# Editing a nanobody against an RES family NAD+ phosphorylase

The target is an RES family NAD+ phosphorylase from Microbacteriaceae.

Target sequence: MPGQDLSGFPTEVLHEGRNVHRSHHPDFDPCFFNGTPDSRFNLTDGRGTCYVADDIVTAVREKLREHVLGQGIVPAGFANSFVVSTIRIDRSFTCADVGSPDSLPHKVTRMLATMDDYEVPQRWAATFDAAGFEGIRYGSSYTNGPDTAWALFGDEGERRFGEEIESLPGAAACSGAGIEVYGLPHSDELETI

Starting nanobody, numbered sequentially along the chain: QVQLVESGGGLVQAGGSLRLSCAASGSIFSINSMGWYRQAPGKERELVAAIYPNGRIEYADSVKGRFTISRDNAKNTVYLQMNSLKPEDTAVYYCNFKLIDISDSGPSIDDYWGKGTPVTVSS

Backbone model:
């Protein structure tokens, strides 16, 4: 069977010097490449994937996707479990753009980023990595503004690709994204000290 | 079926040079990713260098500036020029070709590996 060449696949470059944002556990470095198969585009076998977003709102929405209640609220316990770091990247990443309409001739659709099954998206991630892409650009622009995220590829573990220049508590990032944080104690009428 | 044959390994003094070659035989219709890996005794196999169909070249940090990967598409051959060799470069070197097949059920990767060529760098 003949091999296939993805060199014509639509690309987008995440340029050096840009700010990207990641929701992550506060005890860990934001530049961490996860090599377990527990997320949609994760690589394995000594490789890993680090997810970042073009803006803080997208980073929050990606973190909250299945946890946001239908009225734009989230429990305080969950909102306080993460931070949103801003990273100024120190190198460019040439990514496969799976949100592009031009990906359809390669049998790739935007469903890759939303489907429940992770096996097919993970096989695509490994295929893009094997073809020399340094990540996947996914998400789409729609009525509420751009929703662009990046799954960056690297060797598994902590691998710095930029400088952390800011970190927001998850509750503050949620509020800035227009998401109400619910479930605070009634004591002191929610007065912050 | 694709078979890969490495050559050019051997014993060399530190600071010396070697040039590895890997030629593919069998039914090859297109070349995808090509690379070199190495494995020292008791260690995991690690990437040394890769050349991708989009033209991007990747090197392990430990070999940047000393090793150069290149390819000859007419001969289905990949090369690794190794300069300024160090004792820590001692390993068995394997070439790797990857073929990508895309079907309605998703993509798959066919890995082809050479049998390896030993490189020993003495002090």
């Amino acid at each position: 069977m003949p091999g296939q060449d993805l060199s014509g696949f639509p690309t987008e470059v995440l340029h050096e010097g840009r700010n990207v944002h990641r929701s992550h556990h506060p005890d860990f470095d934001p530049c961490f490449f996860n090599g377990t198969p527990d997320s949609r585009f994760n690589l394995t076998d000594g490789r890993g994937t680090c997810y970042v977003a073009d803006d803080i709102v997208t980073a929050v929405r990606e973190k909250l996707r299945e946890h946001v209640l239908g009225q734009g609220i989230v429990p305080a316990g969950f909102a306080n479990s993460f931070v949103v770091s801003t990273i100024r990247i120190d190198r460019s990443f040439t990514c496969a753009d799976v949100g592009s309409p031009d990906s359809l001739p390669h049998k790739v659709t935007r469903m890759l980023a939303t489907m429940d099954d992770y096996e097919v998206p993970q096989r695509w991630a490994a295929t893009f990595d094997a073809a020399g892409f340094e990540g996947i650009r996914y998400g789409s622009s729609y009525t509420n503004g751009p929703d662009t995220a990046w799954a960056l590829f690297g060797d598994e573990g902590e691998r710095r690709f930029g400088e952390e220049i800011e970190s927001l508590p998850g509750a503050a990032a949620c509020s800035g994204a227009g998401i109400e944080v619910y479930g605070l104690p009634h004591s002191d009428e929610l007065e912050t000290i | 079926q694709v078979q890969l044959v490495e050559s050019g390994g051997g014993l060399v003094q530190a600071g010396g040079s070697l040039r590895l070659s890997c030629a593919a035989s069998g039914s090859i219709f297109s070349i995808n990713s090509m690379g070199w890996y190495r494995q020292a005794p008791g260690k995991e196999r690690e990437l040394v260098a890769a050349i991708y169909p989009n033209g991007r070249i990747e090197y392990a940090d430990s070999v940047k500036g000393r090793f150069t990967i290149s390819r000859d598409n007419a001969k289905n051959t990949v090369y690794l020029q190794m300069n300024s060799l160090k004792p820590e470069d001692t390993a068995v070197y394997y070439c790797n070709f990857k073929l990508i097949d895309i079907s309605d059920s998703g993509p798959s990767i066919d890995d082809y590996w050479g049998k390896g060529t030993p490189v020993t760098v003495s002090s």

However plausible, all structures and binding effects here are computed, not measured.

## Trial 1: proline 53 to lysine

Pro53, in the nanobody's CDR2 loop, rests against target Ala131. What happens with lysine there?

Result: The variant ranks lower than its parent, the best design so far, and yields no reliable pose. A long, charged side chain probably suits this small nonpolar contact poorly.

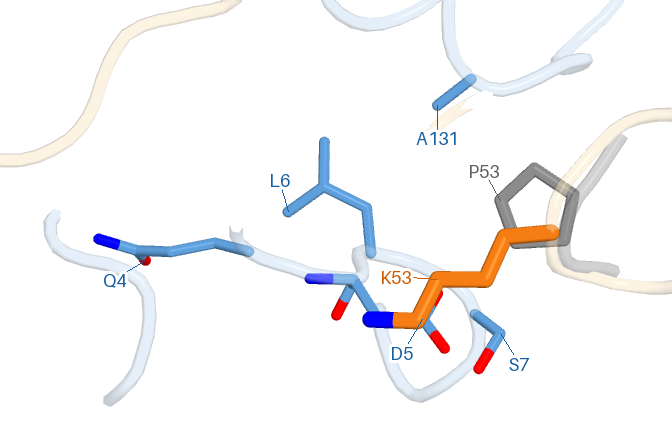
Proline 53 to lysine, overlaid on the parent's pose near target Ala131, with the old side chain gray, the new one orange and target residues blue. Each close-up shows one of several predicted models, with close polar atoms joined by dashes; some don't hold up in repeat predictions, and the text doesn't count them.

## Trial 2: isoleucine 102 to proline

Ile102, in CDR3, lies against target Gln4, Lys107 and Trp124. How does proline compare?

Result: It underperforms in silico, with no dependable pose. Proline offers less nonpolar reach and constrains the backbone, and either could matter.

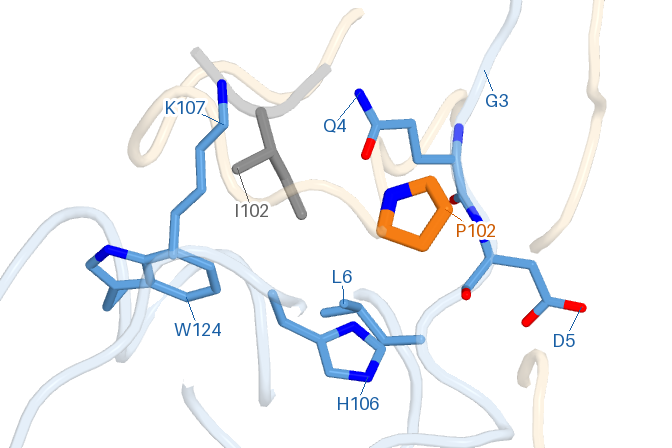
Isoleucine 102 to proline, overlaid on the parent's pose near target Gln4, Lys107 and Trp124.

## Trial 3: tyrosine 52 to valine, serine 103 to glutamine

Tyr52 in CDR2 covers target Ala130, Ala131 and Gly132, while Ser103 in CDR3 grazes target Lys107. What does changing both do?

Result: The pair is computed to be unfavorable, and its placement is uncertain. Losing the broad aromatic ring may cost contact, but the two edits cannot be separated.

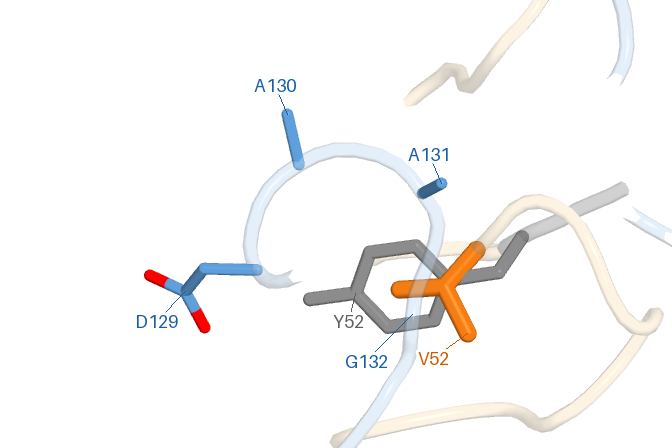
Tyrosine 52 to valine, overlaid on the parent's pose beside target Asp129 through Gly132.

## Trial 4: isoleucine 102 to threonine

Threonine branches like Ile102 but is smaller and carries a hydroxyl. How does it fare against target Gln4, Lys107 and Trp124?

Result: The edit is expected to reduce affinity, and no trustworthy pose emerges. Together with proline, it suggests that nonpolar bulk matters here.

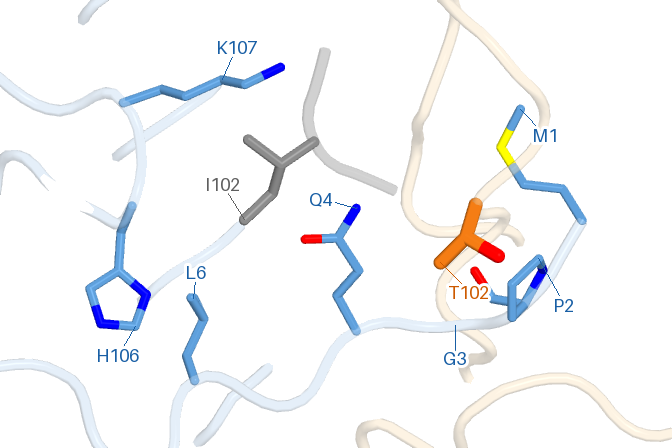
Isoleucine 102 to threonine, overlaid on the parent's pose near target Gln4 and Lys107.

## Trial 5: isoleucine 100 to leucine

Ile100 in CDR3 touches target Thr127 and forms a backbone-to-backbone hydrogen bond with target Gln4. What does its isomer do?

Result: Leucine is inferior by the score and leaves the pose unresolved. Size and greasiness are unchanged, so isoleucine's branch next to the backbone may be what counts.

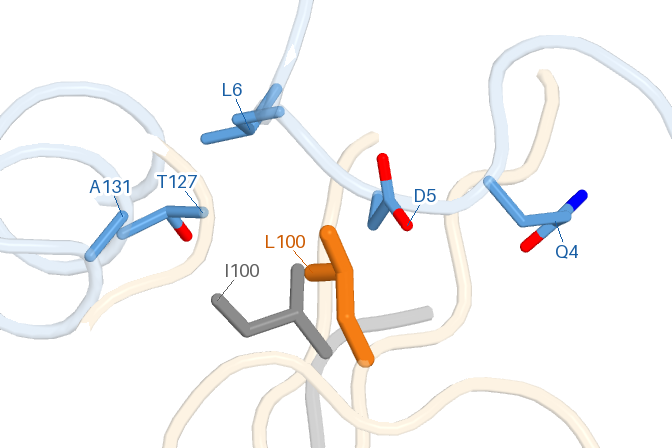
Isoleucine 100 to leucine, with target Gln4, Thr127 and Ala131.

## Trial 6: isoleucine 100 to tryptophan

What if a large aromatic ring takes Ile100's place by target Gln4 and Thr127?

Result: Tryptophan ranks lower, without a reliable pose. Like leucine, it lacks that early branch, and it may also crowd the site.

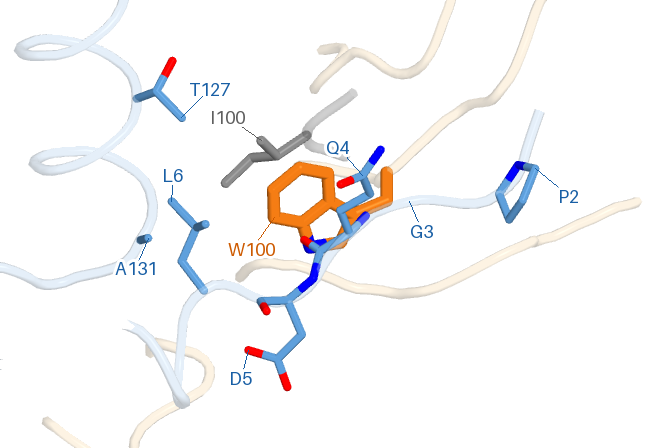
Isoleucine 100 to tryptophan, overlaid on the parent's pose near target Gln4, Thr127 and Ala131.

## Trial 7: serine 33 to threonine

Ser33 in CDR1 hydrogen-bonds to the backbone of target Ala130. What does an added methyl group do?

Result: The variant outperforms its parent in silico and is carried forward. Thr33 keeps the bond, while nanobody Ile100 gains contact with Ala130 and loses its backbone bond to target Gln4. The methyl may help hold the hydroxyl in position.

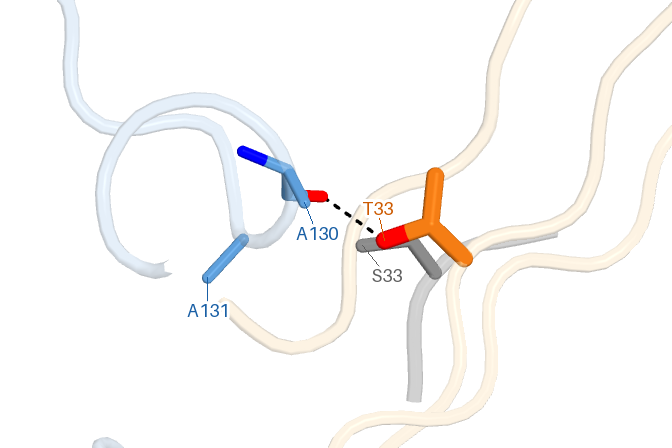
Serine 33 to threonine, beside target Ala130 and Ala131.

## Trial 8: proline 107 to valine

The nanobody's Pro107, in CDR3, sits against target Arg123, Trp124 and Thr127, and its backbone hydrogen-bonds to Arg123. How does valine compare?

Result: Valine is expected to reduce affinity sharply, and no dependable pose is found. Proline's ring probably both fits this helix surface and shapes the loop for the hydrogen bond.

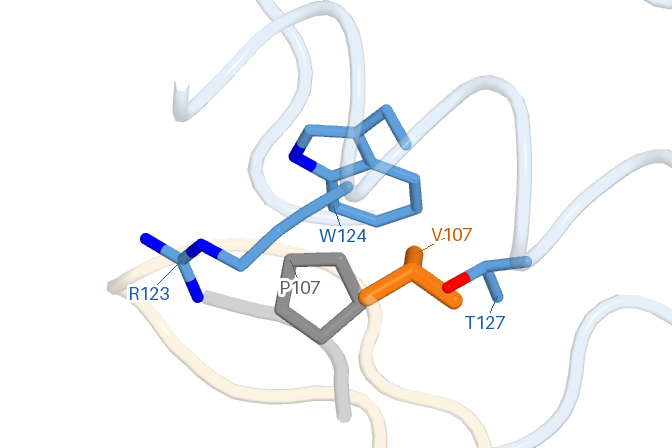
Proline 107 to valine, overlaid on the parent's pose against target Arg123, Trp124 and Thr127.

## Trial 9: asparagine 54 to lysine

Asn54 in CDR2 only brushes target Ala131, Gly132 and Phe133. What does a longer, charged side chain do here?

Result: The variant ranks far lower, and its placement is uncertain. Such light contacts do not explain so large a drop, though lysine may lack room or disturb the loop's turn.

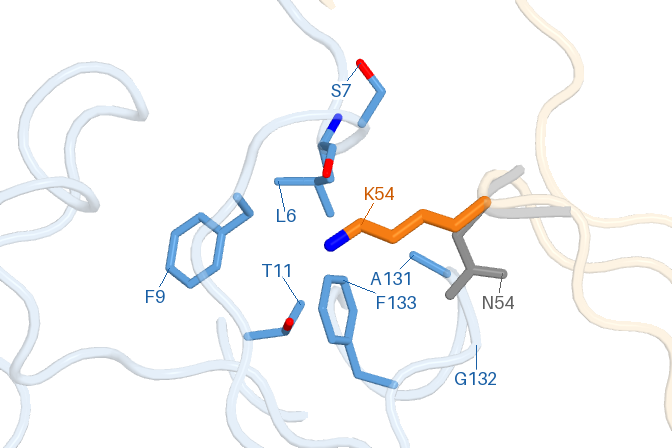
Asparagine 54 to lysine, overlaid on the parent's pose near target Ala131, Gly132 and Phe133.

## Trial 10: proline 53 to alanine

Pro53 rests on target Ala131. What happens when its ring gives way to a methyl group?

Result: Alanine is computed to be favorable and joins the parent. It keeps the contact, and the backbones of both Ala53 and Asn54 now hydrogen-bond to that of Ala131. Asn54 also settles against Ala131 and Phe133, while nanobody Tyr52 loses contact with target Ala130.

Unlike proline, alanine has a backbone NH to donate. So does lysine, which ranked lower, so small size probably matters too.

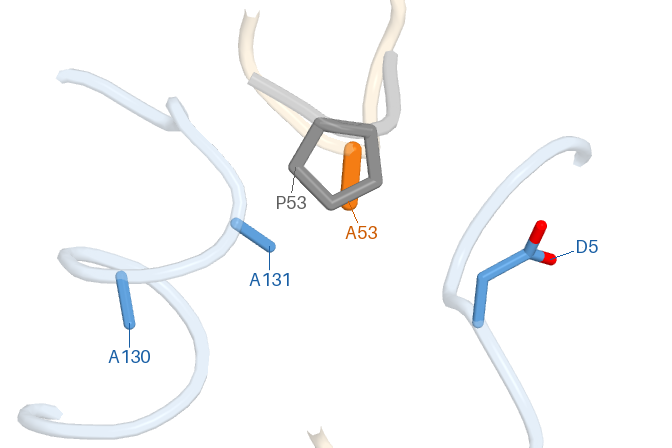
Proline 53 to alanine, near target Asp5, Ala130 and Ala131.

## Trial 11: phenylalanine 29 to serine, isoleucine 31 to aspartate

In the parent's CDR1, Phe29 just grazes target Pro2, and Ile31 has no persistent target contact. What if both become polar?

Result: The pair is superior by the score and is kept. Ser29 makes no lasting contact, while Asp31 lies against target Asp5 and hydrogen-bonds to the backbone of target Leu6. That bond may outweigh the repulsion between the aspartates, but neither edit can be credited alone.

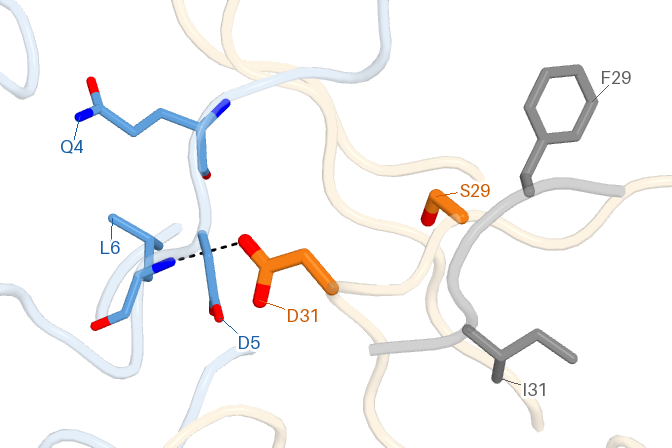
Isoleucine 31 to aspartate and phenylalanine 29 to serine, with the parent overlaid on the new pose near target Gln4, Asp5 and Leu6.

## Trial 12: isoleucine 102 to glutamate

Ile102 now nestles against target Gln4, Leu6 and Trp124. How does a negative charge fare there?

Result: Glutamate underperforms in silico. It only skims Leu6 and Trp124, although nanobody Ile100 picks up contact with Leu6. As with proline and threonine, the likely cost is lost nonpolar contact.

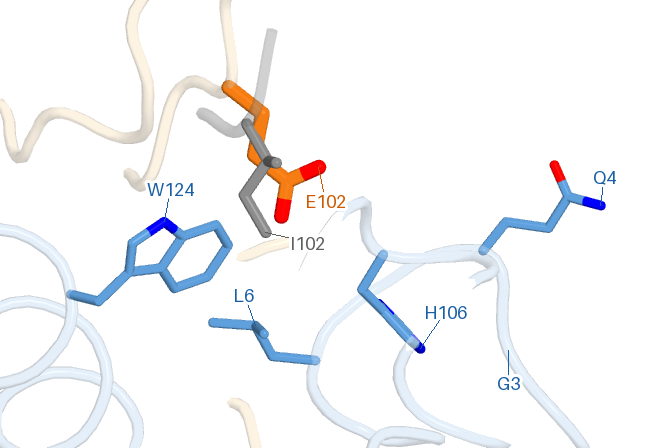
Isoleucine 102 to glutamate, near target Gln4, Leu6 and Trp124.

## Trial 13: arginine 56 to glutamate

Arg56 in CDR2 lies along target Glu134, forms a salt bridge with it and hydrogen-bonds to the backbone of target Gly132. What does reversing the charge do?

Result: The edit is computed to be strongly unfavorable, with no reliable pose. Glutamate cannot donate that hydrogen bond and would probably repel Glu134.

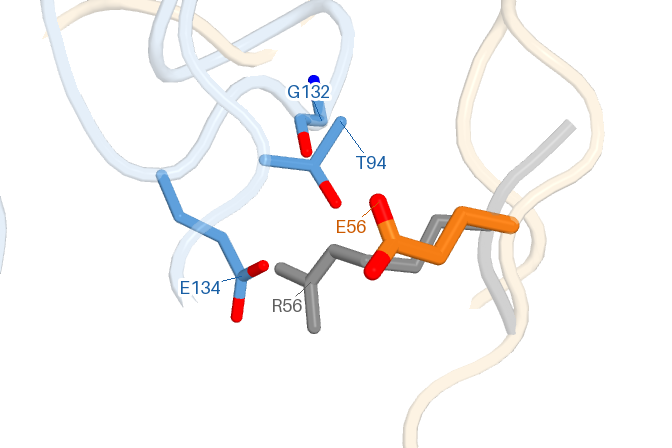
Arginine 56 to glutamate, overlaid on the parent's pose near target Gly132 and Glu134.

## Trial 14: threonine 33 to valine

Thr33 hydrogen-bonds to the backbone of target Ala130. What happens with valine, similar in shape but without a hydroxyl?

Result: Valine is far inferior by the score. The bond disappears, leaving only a faint touch. Nanobody Arg56 loses its contact and salt bridge with target Glu134, and Ile109 loses target Thr127, though Ile102 gains target Asp5. The hydroxyl shared by serine and threonine appears to anchor the wider interface.

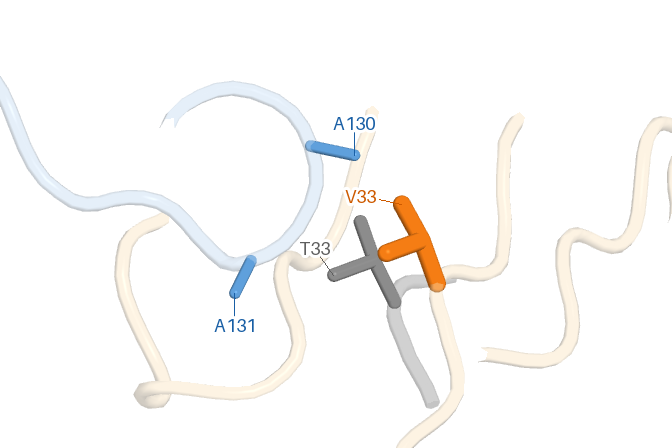
Threonine 33 to valine, beside target Ala130 and Ala131.

## Trial 15: tyrosine 52 to threonine, aspartate 101 to leucine

Tyr52 covers target Ala131 and Gly132, and Asp101 in CDR3 hydrogen-bonds to the backbone of target Gly3. How do these edits fare together?

Result: The pair ranks far lower and gives no dependable pose. One edit removes an aromatic ring and the other a hydrogen-bonding side chain, so either or both could be responsible.

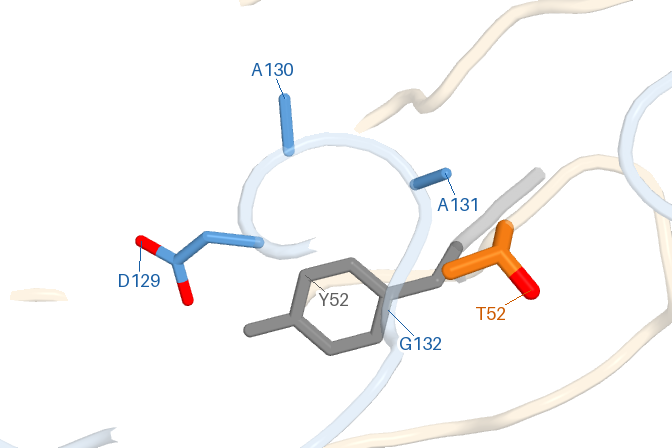
Tyrosine 52 to threonine, overlaid on the parent's pose beside target Asp129 through Gly132.

## The final design

The best design comes from trial 11 and carries Ser29, Asp31, Thr33 and Ala53. It ranks far higher than the start, and its interface is predicted with confidence.

Final sequence: QVQLVESGGGLVQAGGSLRLSCAASGSISSDNTMGWYRQAPGKERELVAAIYANGRIEYADSVKGRFTISRDNAKNTVYLQMNSLKPEDTAVYYCNFKLIDISDSGPSIDDYWGKGTPVTVSS

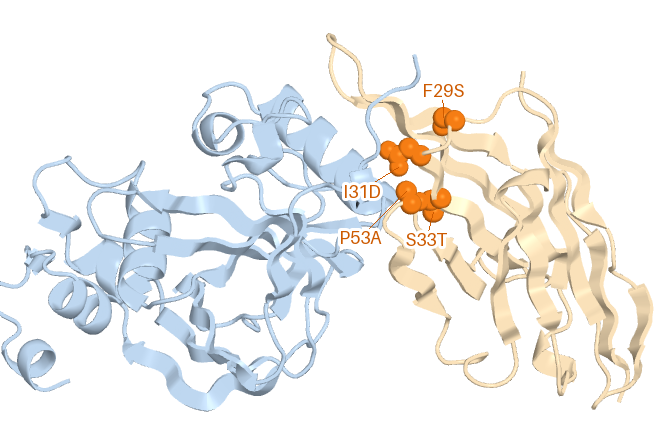
The final complex, with the target pale blue, the nanobody pale orange and the side chains that differ from the start as orange spheres.

## What this target wants

Along target Ala130 through Glu134, the predictions favor hydrogen bonds to the backbone. The preferred nanobody residues are hydroxyl-bearing threonine at 33, small alanine with its free NH at 53, asparagine at 54, and arginine at 56 opposite Glu134. Tyr52 seems worth keeping, though it was only changed alongside other edits.

In CDR3, they favor nonpolar side chains of particular shapes: isoleucine at 100, isoleucine at 102 against target Leu6 and Trp124, and proline at 107 on the Arg123 helix.

Other modelled contacts were never tested alone. Nanobody Asp31 and Asp101 bond to the backbone of target Leu6 and Gly3, Asp104 pairs with target Lys107, Ser105 bonds to target Arg123, and Lys98 and Ile109 touch target Ala130.

The predictions argue against lysine at 53 or 54, leucine or tryptophan at 100, and proline or polar residues at 102. The single edits they penalize most are valine at 33 or 107, lysine at 54 and glutamate at 56.